Side-chain requirements of a minibinder against restriction endonuclease subunit S

The site considered here on restriction endonuclease subunit S is largely helical and mixes aliphatic and aromatic side chains with charged ones. A binder faces the problem of displacing water from this surface while compensating any polar groups that it buries. The effects described below come from a structural model, so both structures and outcomes are plausible predictions that have not been measured.

The target sequence, which may be one domain of the protein, is: MVMKLAKITELANIERSSGRVYPAGCTLIQISATRGQVLYHAEEAEIPSHYAVFLPNDMVLPKYLYHAISCQAGHFIYTVQTGLNIQMDTLNEMKLKIHTDLEKQAEIVKYLDVIEKMEAKEEATIDLLKQAKQTNLSKMFVG

The starting binder, of 69 residues, is: DERERAREVFARIFRAVGKLFGDEDEEYEESMDERFERMEESSDGDIDLDELEEILESLERIVEEDEEE

Here is the predicted structure of the unmutated complex.
Amino acid sequence: MVMKLAKITELANIERSSGRVYPAGCTLIQISATRGQVLYHAEEAEIPSHYAVFLPNDMVLPKYLYHAISCQAGHFIYTVQTGLNIQMDTLNEMKLKIHTDLEKQAEIVKYLDVIEKMEAKEEATIDLLKQAKQTNLSKMFVG
Amino acid sequence: DERERAREVFARIFRAVGKLFGDEDEEYEESMDERFERMEESSDGDIDLDELEEILESLERIVEEDEEE
């Protein structure tokens, strides 16, 4: 079977942030004063306590889980929200359709990452101009 | 008009993304036109239509493969 409908607890451990350092590759959902924000943490970090932290297991690539939640869970998150808050227990009921083949997951992440970068602001252009300026100065002095 | 084609391909990309995980009919609050305009602003008006079409083709292939299984 290429795809599986999985309960989130088959794919990740979920906990409210305790202020400890969490490993790289966690997906976060804001659960206090929330608008249903889903975030990805690419690096090891201490995470504020108003987030639920999703620690992926080996069924999913970390970034694939982020994209799967981002693409699929909006209605679920809206439905389980009480006012501006989400109860941790209700997140356990999230279900996601996932691809079971890790190589296919990686291919999907590749394309979704490109799309996500295309929507980002053009901050990299400023950095490239700074690098080009520095390269030219180096050539002037190497002579 | 390449800009109009790019907008059409962009919208189809997000429909294909929705189909990757099962078709979701729920409309997001933000319009596709607004998302496209932000992408356009981020690229300084220089949208690579060939890259968008390649991404669309790849996503539609994956979706088709999933549906055949």
């Amino acid at each position: 079977m290429v795809m599986k409908l999985a309960k989130i607890t088959e794919l990740a451990n979920i906990e409210r942030s305790s202020g400890r350092v969490y490993p790289a590759g966690c997906t976060l959902i804001q659960i206090s004063a929330t608008r249903g924000q889903v975030l990805y943490h690419a690096e090891e970090a201490e995470i504020p306590s108003h987030y639920a932290v999703f620690l992926p297991n080996d069924m999913v690539l970390p970034k694939y889980l982020y994209h799967a939640i981002s693409c699929q869970a909006g209605h679920f998150i809206y439905t389980v929200q009480t006012g501006l808050n989400i109860q941790m227990d209700t997140l356990n009921e999230m279900k996601l359709k996932i691809h079971t083949d890790l190589e296919k997951q990686a291919e999907i992440v590749k394309y979704l990452d490109v799309i996500e970068k295309m929507e980002a602001k053009e901050e990299a252009t400023i950095d490239l101009l700074k690098q080009a300026k520095q390269t030219n100065l180096s050539k002037m002095f190497v002579g | 008009d390449e800009r109009e084609r790019a907008r059409e391909v962009f919208a189809r990309i997000f429909r294909a993304v929705g189909k990757l995980f099962g078709d979701e009919d729920e409309e997001y609050e933000e319009s596709m036109d607004e998302r496209f305009e932000r992408m356009e602003e981020s690229s300084d008006g220089d949208i690579d239509l060939d890259e968008l079409e390649e991404i669309l083709e790849s996503l539609e292939r994956i979706v088709e493969e999933d549906e055949e299984e």

Each candidate carries one edit to the binder and is compared with the parent sequence, the best design up to that point.

1. Phe21Met alters a residue in the binder's first helix whose ring rests against target Tyr64, Ala68, Cys71 and Gln72. The candidate scores level with the parent sequence, which is retained. Methionine keeps the first three contacts, adds target His67 and Leu112, and forms a backbone hydrogen bond to target Gln72. A flexible nonpolar chain can apparently stand in for the ring.

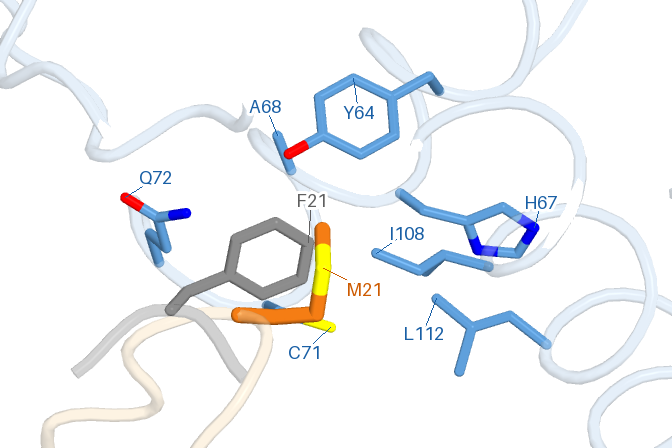
Phe21Met near target Tyr64, Ala68, Cys71 and Gln72, with the old side chain gray, the new one orange and target residues blue. The close-ups each come from a single predicted structure, whose polar contacts are dashed; the description keeps to bonds found in a majority of the models.

2. Phe14Tyr adds a hydroxyl to a first-helix ring that lies against target Ile115. Predicted affinity is essentially unchanged, and the edit is not kept. Tyrosine makes no stable target contact, which suggests that the original one contributes little.

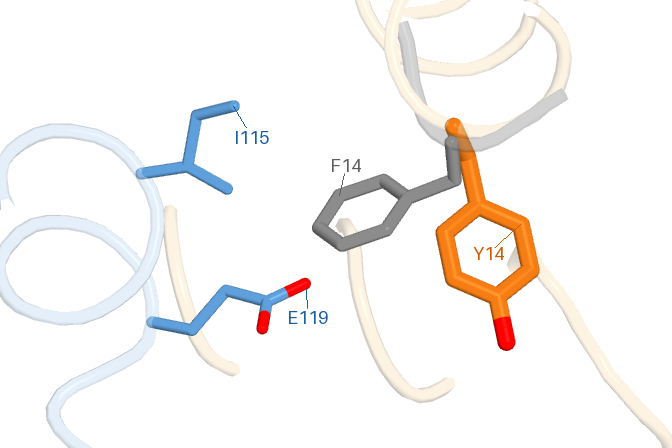
Phe14Tyr with target Ile115 and Glu119.

3. Ile62Leu moves the branch point of a third-helix side chain that touches target Glu107, Ile108 and Tyr111. The calculation has no real preference, so isoleucine stays. Leucine holds these contacts and adds packing and a backbone hydrogen bond with target Lys104. Binder Glu65 also approaches the like charge of target Glu107, possibly offsetting the gain.

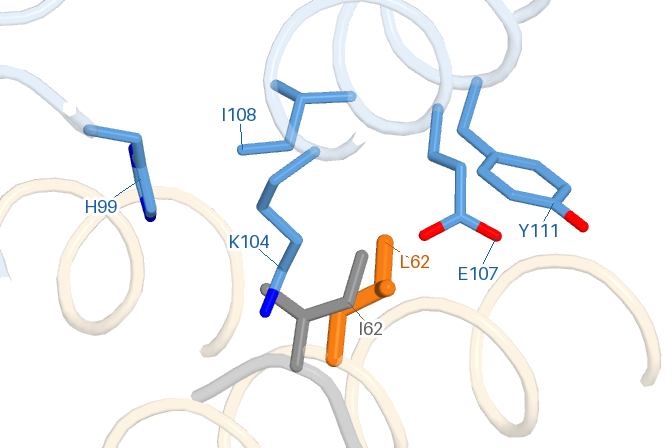
Ile62Leu with target Lys104, Glu107, Ile108 and Tyr111.

4. Ile55Val shortens a third-helix residue seated against target Tyr111, Val114 and Ile115. The candidate scores above the parent sequence and replaces it. Valine reaches the same partners, while binder Glu51 loses contact with target Met118 and binder Ile62 with target Tyr111. The smaller group may fit more easily, but the contacts do not explain the gain.

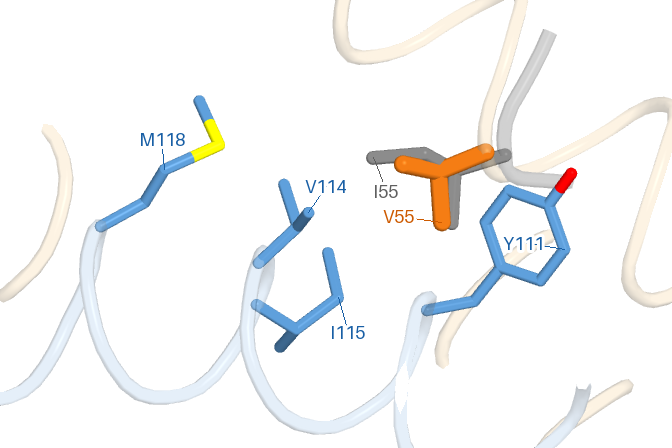
Ile55Val with target Tyr111, Val114, Ile115 and Met118.

5. Glu69Gln neutralizes the binder's last side chain, which in the parent sequence only grazes target Met1. Predicted affinity increases, and the edit is carried forward. Glutamine lies against target Val2, perhaps because an amide is easier than a carboxylate to desolvate beside a nonpolar group.

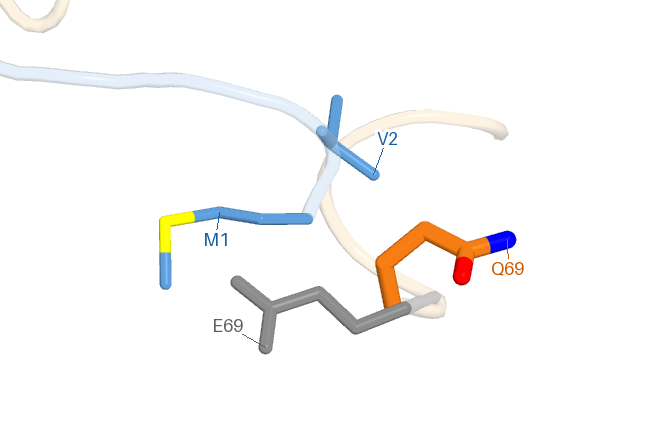
Glu69Gln with target Met1 and Val2.

6. Arg35Lys exchanges one cation for another in the second helix, where arginine packs against target Glu119 and forms a salt bridge with it, close to the like charge of target Lys121. The modelled interface deteriorates sharply, and the edit is discarded. Lysine loses the bridge and merely brushes target Glu122. Charge alone seems insufficient without the reach and hydrogen-bonding geometry of arginine.

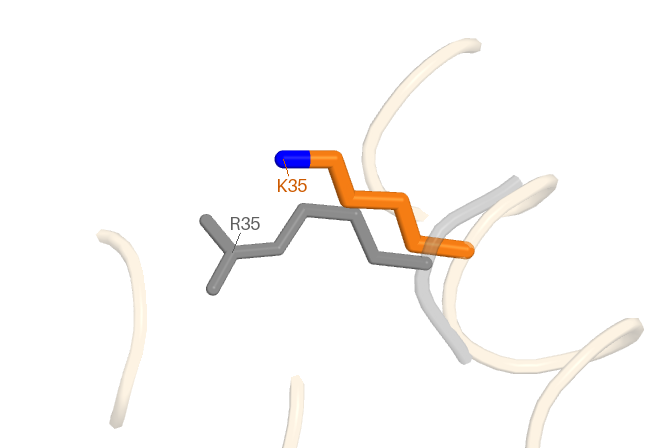
Arg35Lys, with the old binder laid onto the new pose and no target residue near enough to draw.

7. Asp66Phe places a ring near the end of the third helix, where aspartate hydrogen-bonds to target His99. The candidate underperforms in silico and is set aside. Phenylalanine touches target Met1, Val2, Met3, His99 and Lys104, but this wider packing probably fails to repay the loss of a polar partner for the histidine.

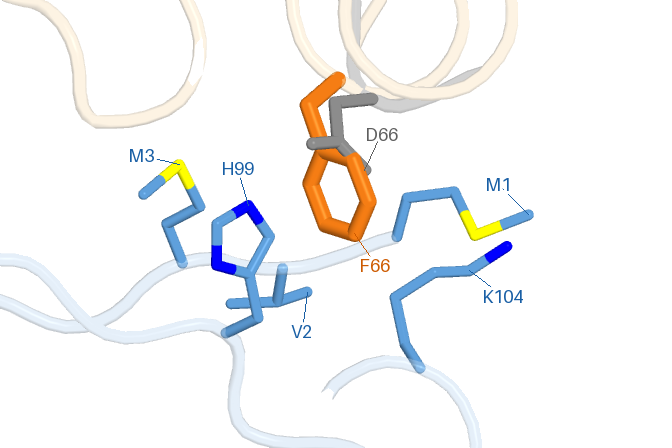
Asp66Phe with target Met1, Val2, Met3, His99 and Lys104.

8. Arg35Tyr substitutes a neutral aromatic residue for the arginine paired with target Glu119. It is strongly disfavored by the calculation, and arginine remains. The binder shifts, tyrosine settles against target Glu122, and binder Met39 leaves target Met118 and Glu119. The salt bridge may therefore help to hold the second helix in register.

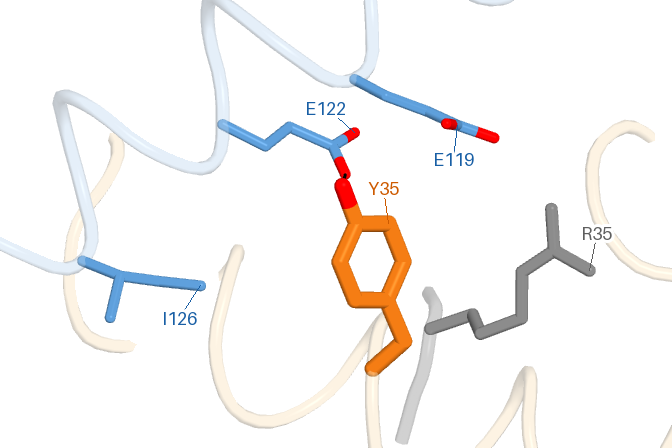
Arg35Tyr with target Glu119, Glu122 and Ile126, the old binder laid onto the new pose.

9. Ile47Leu changes a loop residue in marginal contact with target Met118. This candidate scores below the parent sequence and is dropped. Leucine has no persistent target contact. So small a change hardly explains the result, and an effect on the loop's own packing is possible.

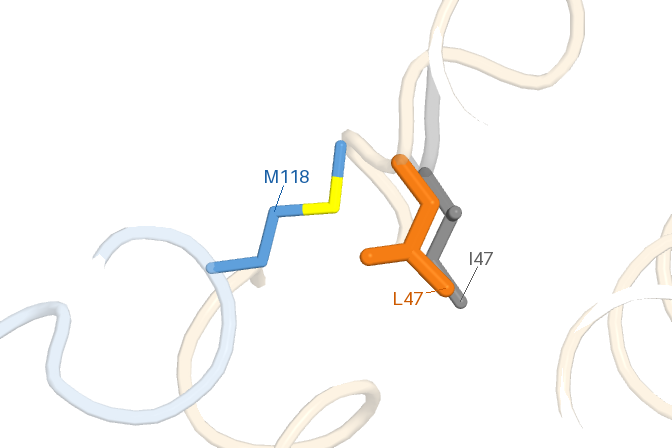
Ile47Leu with target Met118.

10. Leu20Arg introduces a charge in the first helix, where leucine covers target His99 and Ile108. Predicted affinity decreases steeply, so leucine is kept. The model cannot place this binder reliably, leaving its contacts unknown. The cost of burying a cation against the target's isoleucine is a likely cause.

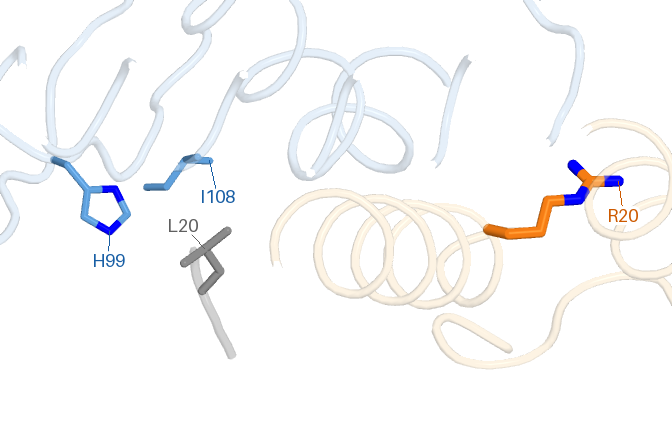
Leu20Arg laid onto the earlier design's pose, with target His99 and Ile108.

11. Gly22Tyr adds a large side chain to the loop after the first helix, where glycine makes a backbone hydrogen bond to target Lys97. The candidate scores far below the parent sequence and is not adopted. The pose moves, the bond disappears, and tyrosine scarcely reaches the lysine. Glycine plausibly allows a turn that tyrosine cannot easily adopt.

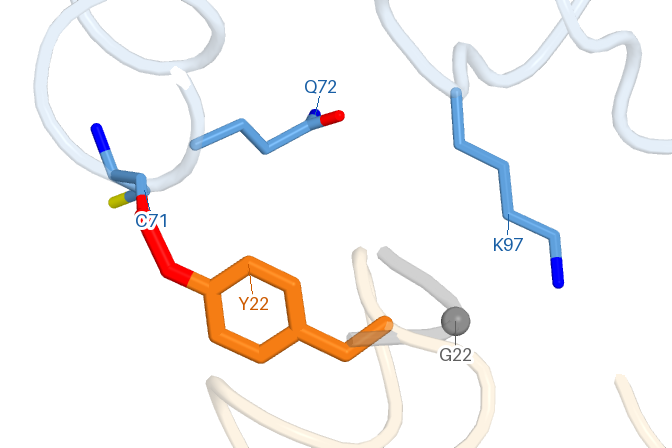
Gly22Tyr with target Cys71, Gln72 and Lys97.

12. Phe21Asn puts a short amide in place of the ring that meets target Tyr64, Ala68, Cys71 and Gln72. The calculation heavily disfavors the edit, and it is rejected. No dependable pose emerges. Since methionine is tolerated, the likely fault is the loss of nonpolar bulk rather than of aromaticity.

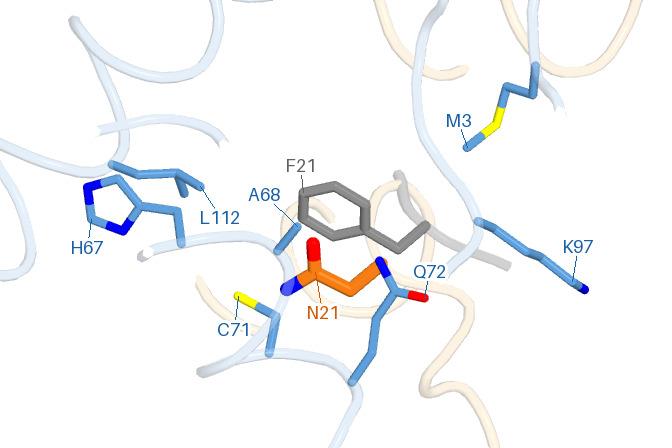
Phe21Asn laid onto the earlier design's pose, with target Ala68, Cys71, Gln72 and Leu112.

13. Phe21Gln offers a longer amide to the same patch around target Ala68 and Cys71. It underperforms greatly in silico, leaving the parent sequence in place. The binder's position is again uncertain. Glutamine resembles methionine in length, which points to polarity as the difficulty.

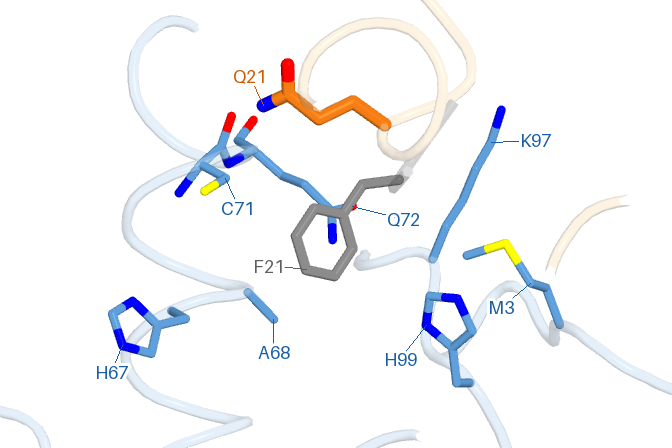
Phe21Gln laid onto the earlier design's pose, with target His67, Ala68, Cys71 and Gln72.

14. Glu29Pro constrains the backbone at a second-helix residue that lightly touches target Gly74. Predicted affinity stays about the same, and the edit is not carried forward. Proline makes no lasting target contact, and binder Tyr28 parts from target His75. Its place near the start of the helix may explain why proline is tolerated.

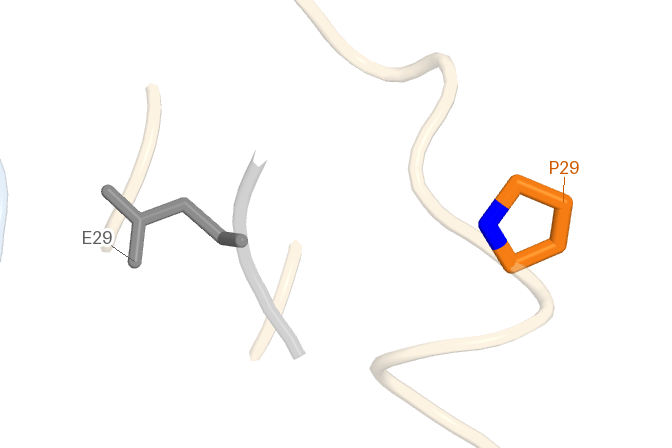
Glu29Pro, with the old binder laid onto the new pose and no target residue close enough to show.

15. Glu24Thr places a small neutral residue in the loop between the first two helices, where glutamate has no stable target contact. The modelled interface improves greatly, and the candidate becomes the parent sequence. Threonine has no stable contact either, but binder Asp25 now packs against target Gln72 and hydrogen-bonds to the backbone of target Gly74. Binder Phe10 also reaches target Ile115, while binder Tyr28 leaves target His75. The benefit appears indirect, perhaps through a reshaped or less acidic loop.

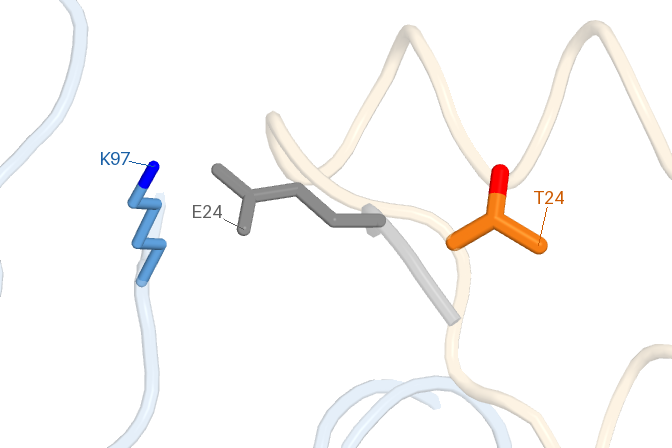
Glu24Thr with target Lys97.

16. Phe21Gln is now applied to the parent sequence bearing Thr24, in which the ring still contacts target Tyr64, Ala68, Cys71 and Gln72. A large decrease in predicted affinity follows, and phenylalanine is retained. The model finds no reliable placement, suggesting that the altered loop cannot compensate for a polar group here.

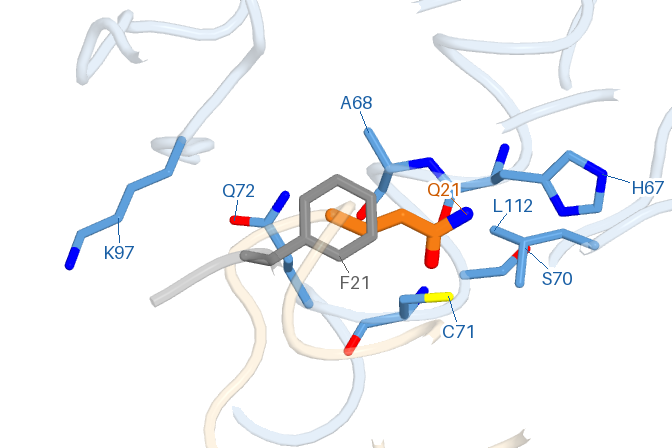
Phe21Gln laid onto the earlier design's pose, with target Ala68, Ser70, Cys71 and Gln72.

17. Arg35Asn replaces the arginine that bridges to target Glu119 with a short neutral amide. The candidate scores far below the parent sequence, which stands. In a displaced pose, asparagine lies against target Leu129, and binder Phe10, Val17 and Asp25 lose their packing with target Ile115, Cys71 and Gln72, respectively. As with lysine and tyrosine, loss of the salt bridge is the probable cause.

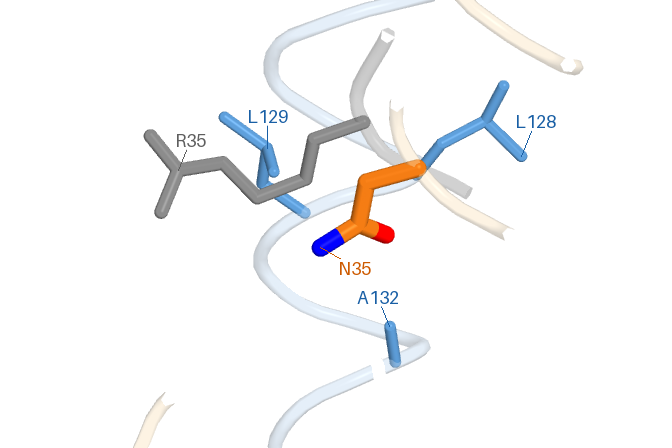
Arg35Asn with target Leu128, Leu129 and Ala132, the old binder laid onto the new pose.

The best design overall is Glu24Thr/Ile55Val/Glu69Gln, which far outperforms the starting binder in silico and has a confidently predicted interface. Its sequence is: DERERAREVFARIFRAVGKLFGDTDEEYEESMDERFERMEESSDGDIDLDELEEVLESLERIVEEDEEQ

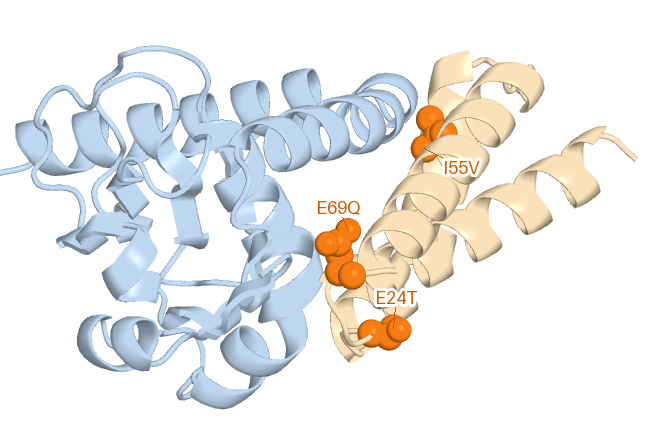
The final complex, with the target pale blue, the binder pale orange and the side chains of Glu24Thr/Ile55Val/Glu69Gln as orange spheres.

Against this target, the predictions favor nonpolar anchors supported by well-placed polar contacts. Binder position 21 needs a large hydrophobic side chain, phenylalanine or methionine, against target Tyr64, Ala68 and Cys71, and leucine suits position 20 over target His99 and Ile108. Along the target helix from Ile108 to Ile115, valine is preferred to isoleucine at binder position 55, while position 62 accepts isoleucine or leucine.

Among the polar contacts, the calculation favors binder Arg35 paired with target Glu119, and binder Asp66 beside target His99 and Lys104. It also prefers a neutral Gln69 at the binder's end, and a binder loop with Gly22 and Thr24 in which Asp25 meets the target backbone. The edits to avoid are those that bring charge to binder position 20, an amide to 21, or an aromatic ring to 22 or 66, together with leucine at 47 and replacement of Arg35, even by lysine.